Substitutions in a minibinder against an actinomycete DUF1844 protein

The target was a DUF1844 domain-containing protein from Actinomycetes, and the sequence used may represent a single domain. The site was a largely helical surface with an adjoining loop. Every structure and outcome below was computed by evaluating modelled interfaces, and none was measured.

Target sequence: MAQEPHSTSATRDLMRLSAVEILGAHATDLMTAAAVKLGLFENTEEEQDLAEARILIEALAGLINAAAPQLGHHHAAPLRDGLSTLQKAFREAQEIPDPPGEGPGEGQSRRR

Starting binder sequence: MSEAEREAERAEILDAFETQMDSLRTMLELIYEEAGPEGFSWDSPAARMVLRMMARAIRRAERELEEVDA

Predicted complex (target, then binder):
Amino acid sequence: MAQEPHSTSATRDLMRLSAVEILGAHATDLMTAAAVKLGLFENTEEEQDLAEARILIEALAGLINAAAPQLGHHHAAPLRDGLSTLQKAFREAQEIPDPPGEGPGEGQSRRR
Amino acid sequence: MSEAEREAERAEILDAFETQMDSLRTMLELIYEEAGPEGFSWDSPAARMVLRMMARAIRRAERELEEVDA
Repeated sequence: MAQEPHSTSATRDLMRLSAVEILGAHATDLMTAAAVKLGLFENTEEEQDLAEARILIEALAGLINAAAPQLGHHHAAPLRDGLSTLQKAFREAQEIPDPPGEGPGEGQSRRR
Repeated sequence: MSEAEREAERAEILDAFETQMDSLRTMLELIYEEAGPEGFSWDSPAARMVLRMMARAIRRAERELEEVDA
């Protein structure tokens, strides 16, 4: 019996995937979900939910920050570009933008 | 940098590029599936965002390869 679906897949065999591959796949899912909550997909403009988008973008930033030392420079940079793109879209969607540095995934004001 | 080190760096750059493009293709497929055949538009905000990310990915890979070969 051929099985379909993109919903659950045998490709989630965690015994076969490296940690980098698993983390990359989750980052992609978070980016996509955030774009949906930002109302960027066709037919989702009226379903924009910035509170949900903020949660997803914050989680994406945390994932990237935790993964970056293990992914290496060439793999981490594209993820940071994607995060930056979503952060820009989030700011453009806000009626009253967050203060600089206080948007999702922009981190605390803690000096290091 | 030795010739072997340059080859390894090129391979890493290309691997990262392929990984990024696969992710962006997956995002486009999801955008298409959600819109349906008659609802999809290349002008939608989501589709245009992904296309811009693809263009940026291409430029990044090109720049990085040039730096290895310089």

The 70-residue binder laid two helices across the site. Helix 1 ran from target H74 and H75, past P78 and T28, to the target loop at F41 and E42. After a connecting loop, helix 2 returned from target L40, past T85 and D81, to H74. Each mutant was made from and compared with the working design, the best so far, which was initially the starting binder. Residues belong to the binder unless identified as the target's.

(1) The first mutant combined E9->D and A16->V in helix 1. E9 had hydrogen-bonded to target H74, and A16 had rested against target H74 and H75. The mutant ranked far worse and was dropped. Its position on the target was uncertain. The shorter aspartate may have fallen short of the histidine, or the branched valine may have crowded a close approach.

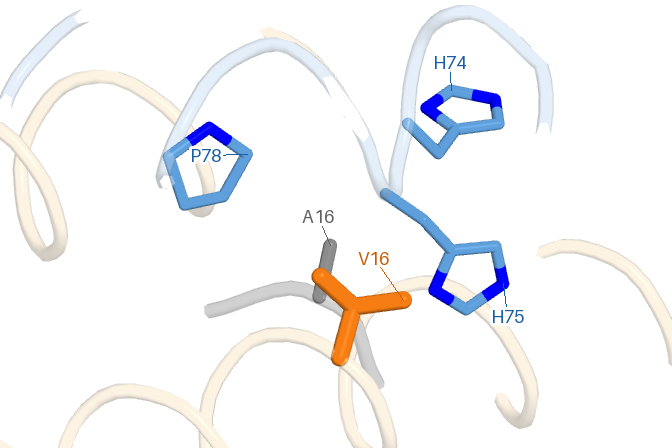
A16->V beside target H74, H75 and P78, with the old side chain in gray, the new one in orange and target residues in blue. Here and below, any dashes link polar atoms that lie close in one sampled model; the text goes by what most predictions agree on, which may be fewer bonds.

(2) A46->M and R60->W altered opposite ends of helix 2. A46 had nestled against target L40 and F41, sharing a backbone hydrogen bond with the leucine, while R60 had touched target A77 and formed a salt bridge with target D81. The pair was computed to be strongly unfavorable. No reliable complex emerged, but added bulk at the loop and loss of the charge pair were both plausible causes.

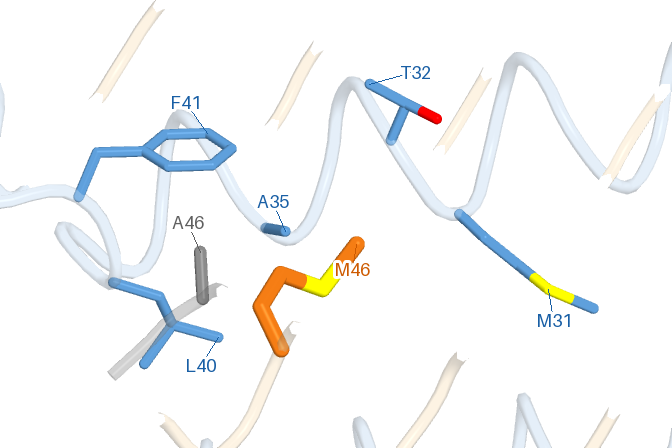
A46->M with target M31, T32, A35, L40 and F41.

(3) Also in helix 2, M49->R replaced a methionine lying on target L40, T85 and L86, and R56->I replaced an arginine next to target D81. This mutant ranked far below the working design and could not be placed with confidence. It may have suffered from putting a charge among leucines, from removing one beside an aspartate, or both.

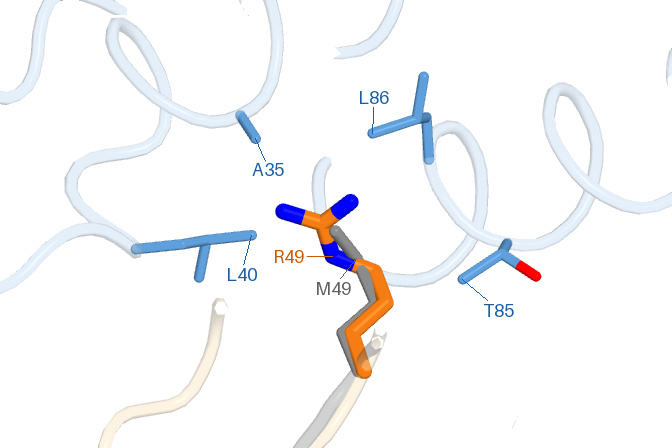
M49->R laid onto the earlier design's pose, with target A35, L40, T85 and L86.

(4) E12->D shortened a helix 1 side chain touching target H74 and H75, and M53->L changed a helix 2 contact with target T85. The mutant ranked far better and became the working design. D12 hydrogen-bonded to target H75 and L53 lay against target D81 and G82, although M49 lost contact with target L40. Leucine may have fitted the shallow surface at the glycine, but the two contributions were not separated.

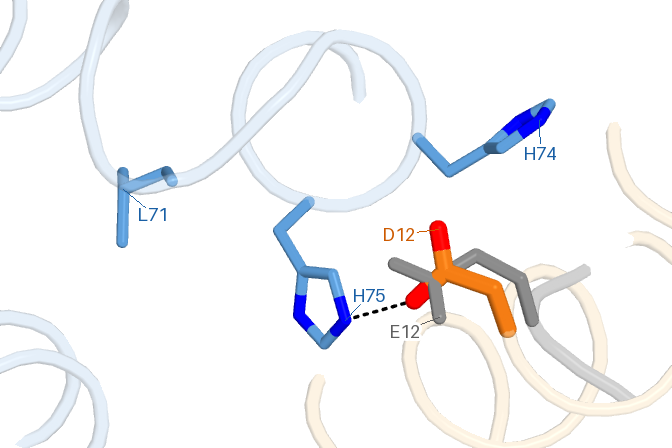
E12->D with target L71, H74 and H75.

(5) T19->I in helix 1 was paired with G39->V in the loop. The original residues had only grazed target H75 and E42, respectively. The ranking was essentially unchanged, and the mutant was not adopted. I19 reached target V20 and E21, and V39 met target E42, while D12 lost its hydrogen bond to target H75. Gains and losses may have offset each other.

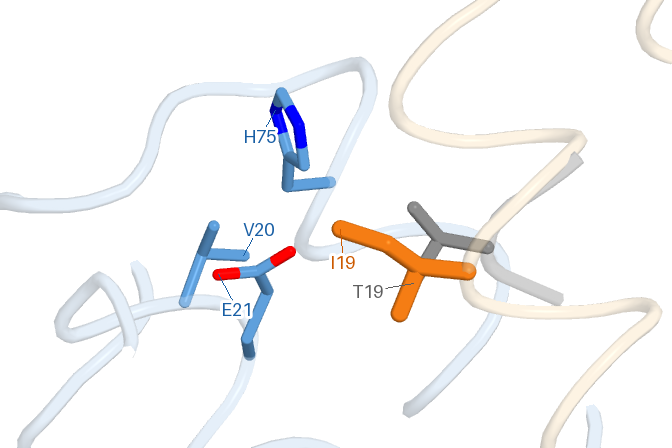
T19->I with target V20, E21 and H75.

(6) E34->T changed a helix 1 residue lying against target F41, and M49->H changed a helix 2 residue touching target T85. Together they were computed to be highly unfavorable, leaving no dependable model of the interface. Histidine may have been too polar and rigid to replace methionine, and the beta-branched threonine may have weakened its helix.

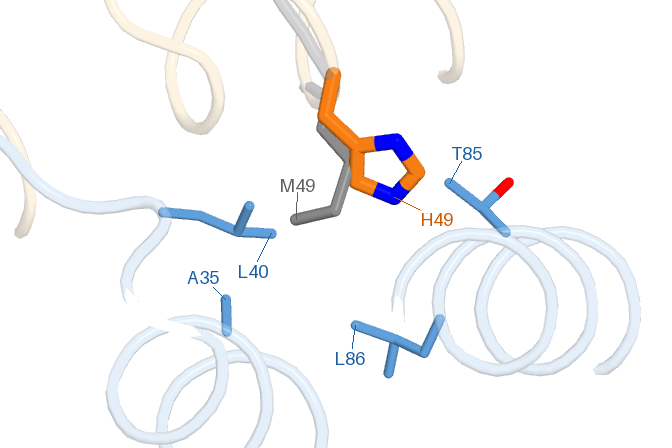
M49->H laid onto the earlier design's pose, with target A35, L40, T85 and L86.

(7) The next mutant carried E33->D and R60->L. E33, in helix 1, had no consistent partner, whereas R60 had lain along target A77 and P78 and paired with target D81. It ranked far worse. L60 kept only the proline contact, D33 stayed off the target, and D12 and A35 lost their interactions with target H75 and E42. The missing salt bridge was a likely cause, though aspartate's low helix propensity could have contributed.

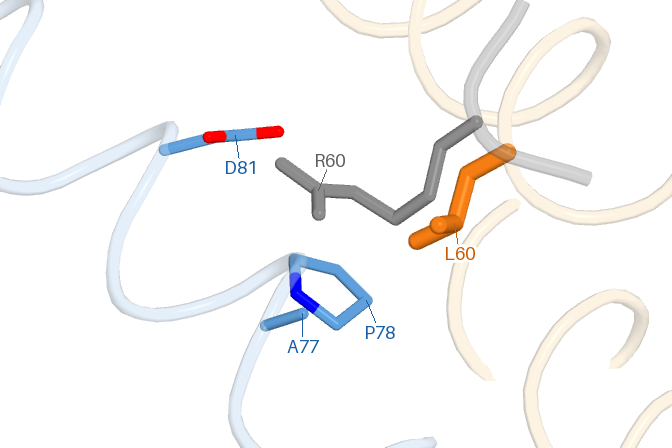
R60->L with target A77, P78 and D81.

(8) E33->Q neutralized the same noncontacting position, while L53->P replaced the leucine on target D81 and G82. The computed effect was strongly unfavorable, and the binder's placement became uncertain. Proline lacks the amide hydrogen needed within a helix, so it probably distorted helix 2 where it met the target.

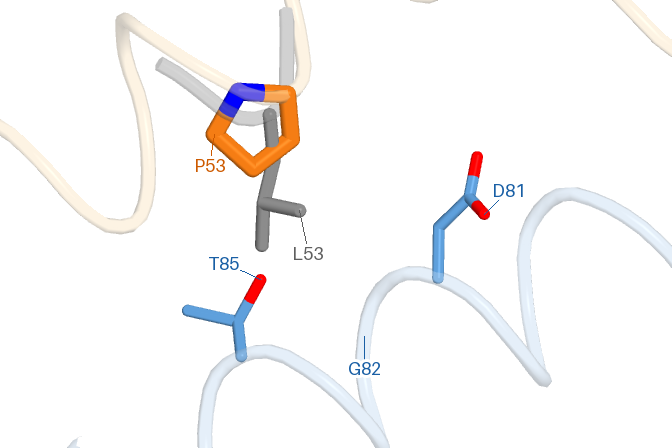
L53->P with target D81, G82 and T85.

(9) E9->D was combined with A16->E, altering the hydrogen bond partner of target H74 and the alanine against target H74 and H75. The mutant ranked far worse, with no trustworthy pose. As in mutant 1, either a shorter reach at position 9 or crowding at position 16 could have been responsible.

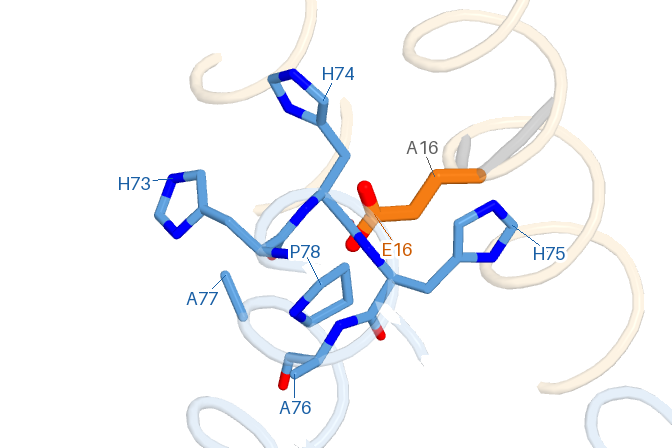
A16->E laid onto the earlier design's pose, with target residues H73 through P78.

(10) T19->S trimmed a helix 1 residue that had brushed target H75, and R56->Y replaced a helix 2 arginine by then hydrogen-bonded to target T85. This combination was computed to be very unfavorable, and its contacts could not be assigned. A rigid, neutral ring may have been a poor substitute for a flexible cation near target D81.

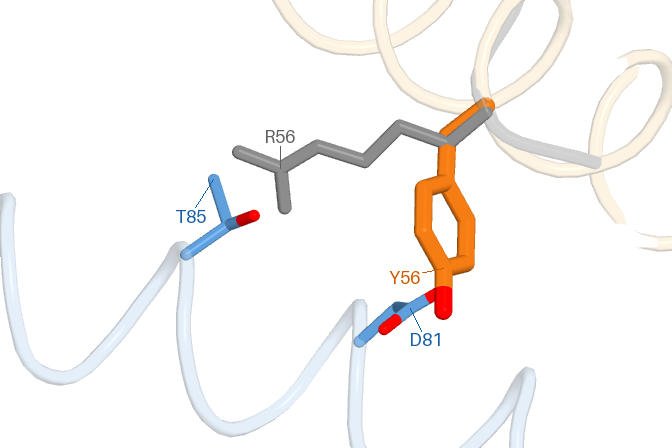
R56->Y laid onto the earlier design's pose, with target D81 and T85.

(11) Q20->V in helix 1 accompanied S44->Y in the loop. Q20 had contacted target P78 and hydrogen-bonded to its backbone, and S44 had touched target E42. The mutant ranked far worse. Both new residues kept those neighbors, but the hydrogen bond disappeared, as did the interactions of D12, A35 and R60 with target H75, E42 and P78, respectively. Such scattered losses suggested that branching or bulk had shifted the binder.

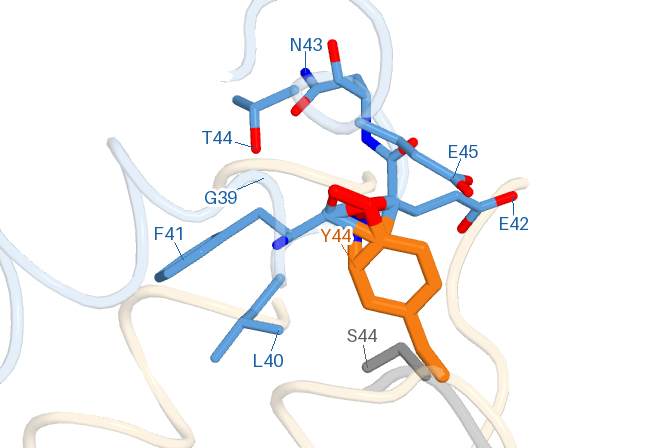
S44->Y with target residues G39 through E45.

(12) S41->D changed a loop residue whose backbone had hydrogen-bonded to target E42, and E66->Q changed a helix 2 residue off the interface. The pair ranked worse. D41 placed a negative charge near target E42, Q66 made no lasting contact, and D12 lost its bond to target H75. Repulsion between the carboxylates was the simplest interpretation.

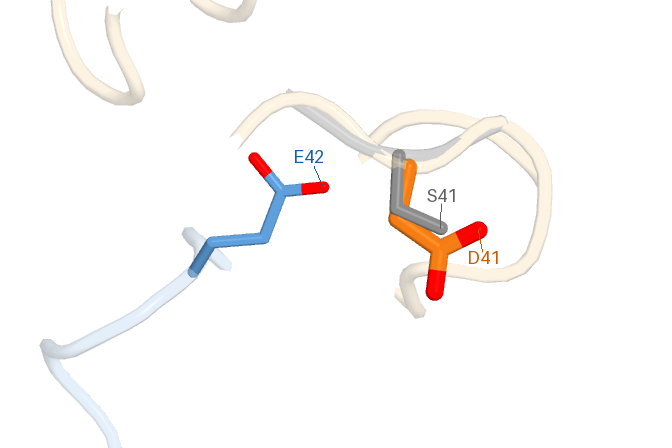
S41->D with target E42.

(13) E34->Q and R60->F removed a charge from each helix. E34 had leaned on target F41, and R60 had engaged target A77, P78 and D81. The result was computed to be unfavorable. Q34 kept its contact and added a hydrogen bond to the backbone of target E42, while F60 covered target H73, A77 and P78. These additions apparently did not make up for the lost salt bridge.

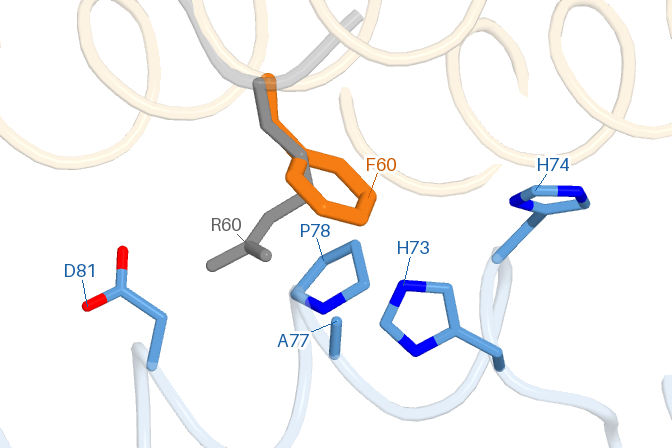
R60->F with target H73, H74, A77, P78 and D81.

(14) T19->I and S23->N lay a turn apart in helix 1. T19 had skimmed target H75, and S23 had hydrogen-bonded to target T28. The mutant ranked better, and both substitutions were carried forward. I19 contacted target V20 and E21, and N23 stayed against target T28 without that hydrogen bond. M49 regained target L40, while D12 lost its bond to target H75. Broader nonpolar contact may have helped, but mutant 5 had contained I19 without a gain, which pointed to N23 or the combination.

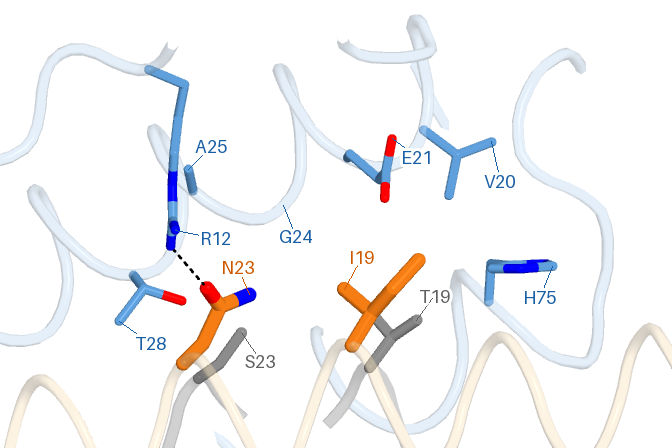
S23->N and T19->I with target residues including V20, E21, G24, T28 and H75.

(15) E9->M and Q20->R replaced helix 1 residues hydrogen-bonded to target H74 and to the backbone of target P78, respectively. They were computed to be strongly unfavorable. M9 made no persistent contact, and R20 touched the proline without bonding to it. D15, M49 and R56 also lost interactions with target H75, L40 and T85, respectively. Removing the carboxylate at position 9 or inserting a long cation at position 20 may have unsettled both helices.

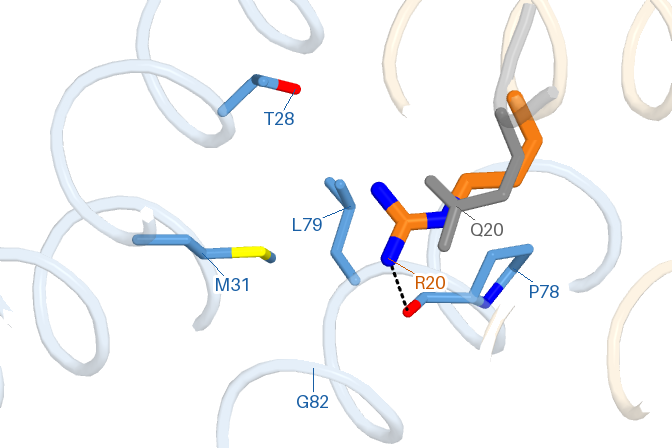
Q20->R with target T28, M31, P78, L79 and G82.

(16) Farther along helix 1, T26->D changed a residue with no regular partner, and L30->I changed one in marginal contact with target T32 and F41. Computed to be favorable, this mutant became the working design. I30 now sat against both target residues, while D26 remained free. The branched isoleucine probably fitted this patch more closely, although an indirect effect of D26 was not excluded.

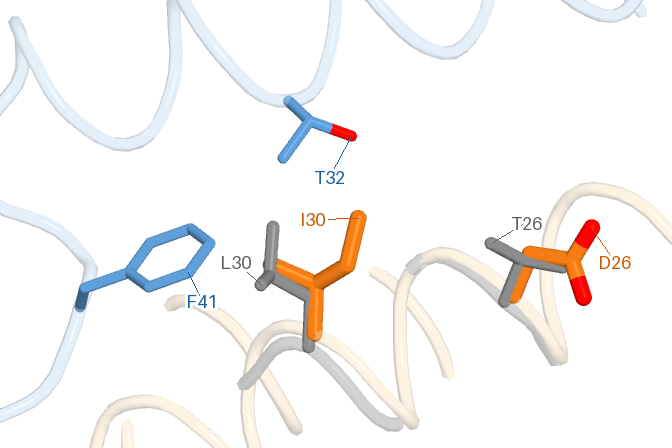
L30->I and T26->D with target T32 and F41.

(17) Q20->S shortened the residue bonded to the backbone of target P78, and D22->R reversed a helix 1 charge that had no stable contact. The mutant ranked about level with the working design and was not kept. S20 still touched the proline, and R22 formed a salt bridge with target E21. This may have balanced the loss of hydrogen bonds at position 20 and between R56 and target T85.

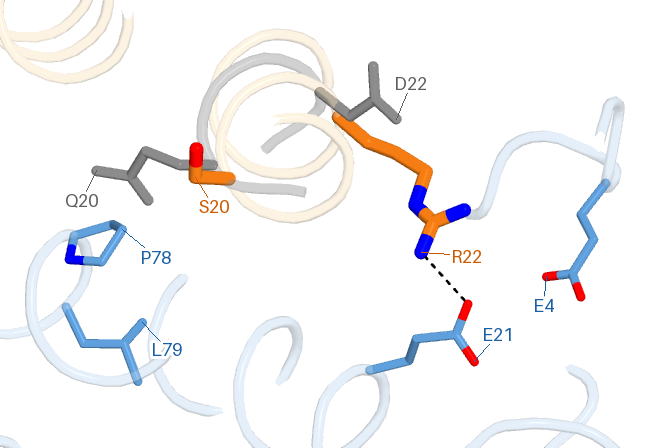
Q20->S and D22->R with target E4, E21, P78 and L79.

(18) E34->A truncated the helix 1 glutamate on target F41, and A61->V enlarged a helix 2 residue outside the interface. The computed effect was roughly neutral, so the working design stood. A34 still touched the phenylalanine and V61 gained no partner, suggesting that this contact did not need the carboxylate.

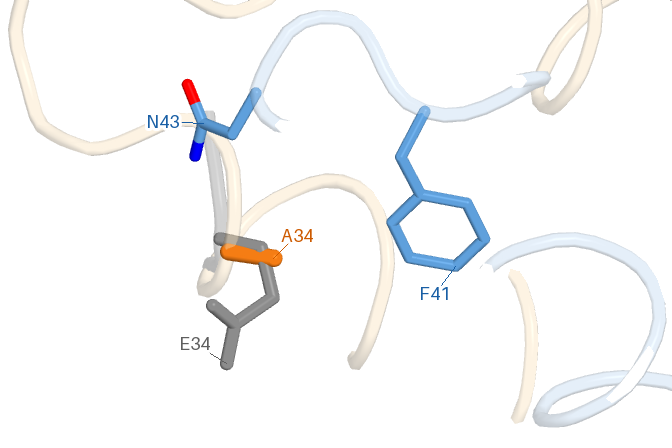
E34->A with target F41 and N43.

(19) Q20->S and E34->A were combined at the helix 1 contacts with target P78 and F41. The ranking scarcely moved, and neither was retained. Both smaller residues kept their neighbors, though S20 lacked the backbone hydrogen bond. That bond therefore seemed dispensable, and its loss alone was unlikely to explain mutants 11 and 15.

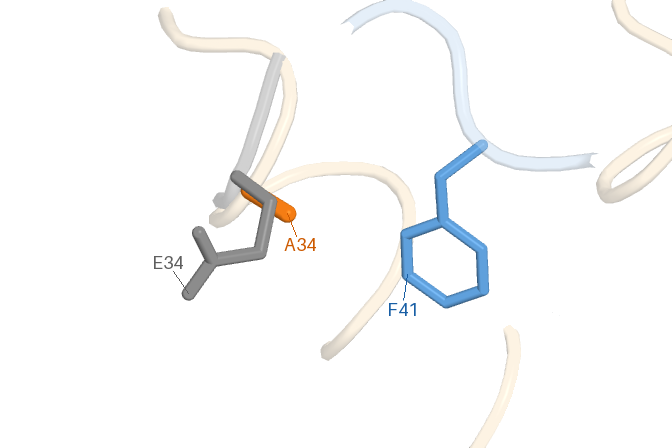
E34->A with target F41.

The best design overall was mutant 16, which carried E12->D, T19->I, S23->N, T26->D, L30->I and M53->L. It ranked far better than the starting binder, and its interface was predicted with confidence. In that model, N23 hydrogen-bonded to the backbone of target G24, M27 lay on target M31 and T32, and L53 also reached target M31.

Final binder sequence: MSEAEREAERADILDAFEIQMDNLRDMLEIIYEEAGPEGFSWDSPAARMVLRLMARAIRRAERELEEVDA

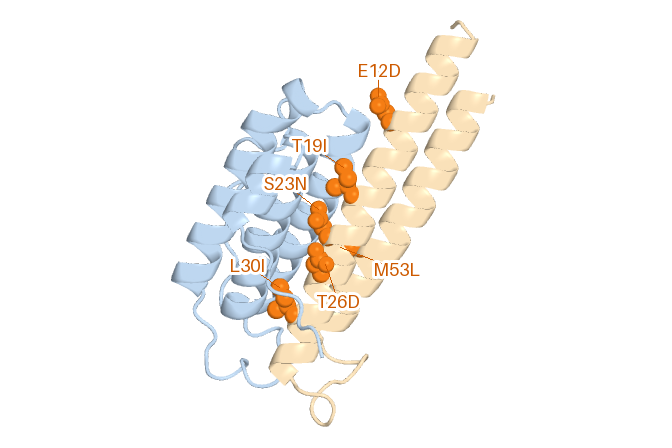
The final complex, with the target in pale blue, the binder in pale orange and side chains that differ from the start as orange spheres.

Because substitutions came in pairs, preferences at single positions remained inferences. In the middle of the site, the predictions favored nonpolar side chains: leucine at 53 over target M31 and G82, methionine at 49 against target T85 and L86, and isoleucine at 30 against target T32 and F41. They also favored isoleucine at 19 together with asparagine at 23, along the target helix from V20 to T28. Around these, they favored keeping glutamate at 9 for target H74, arginine at 56 for target T85 and arginine at 60 for the salt bridge with target D81. Small alanines appeared to suit the close approaches at 16 and 46, while serine at 20 and alanine at 34 were tolerated.

The predictions disfavored mutants that enlarged positions 16, 44 or 46, replaced R56 or R60 with an uncharged residue, or put a polar side chain at 49. The same held for those with valine or arginine at 20, proline in the middle of helix 2, or an added negative charge beside target E42.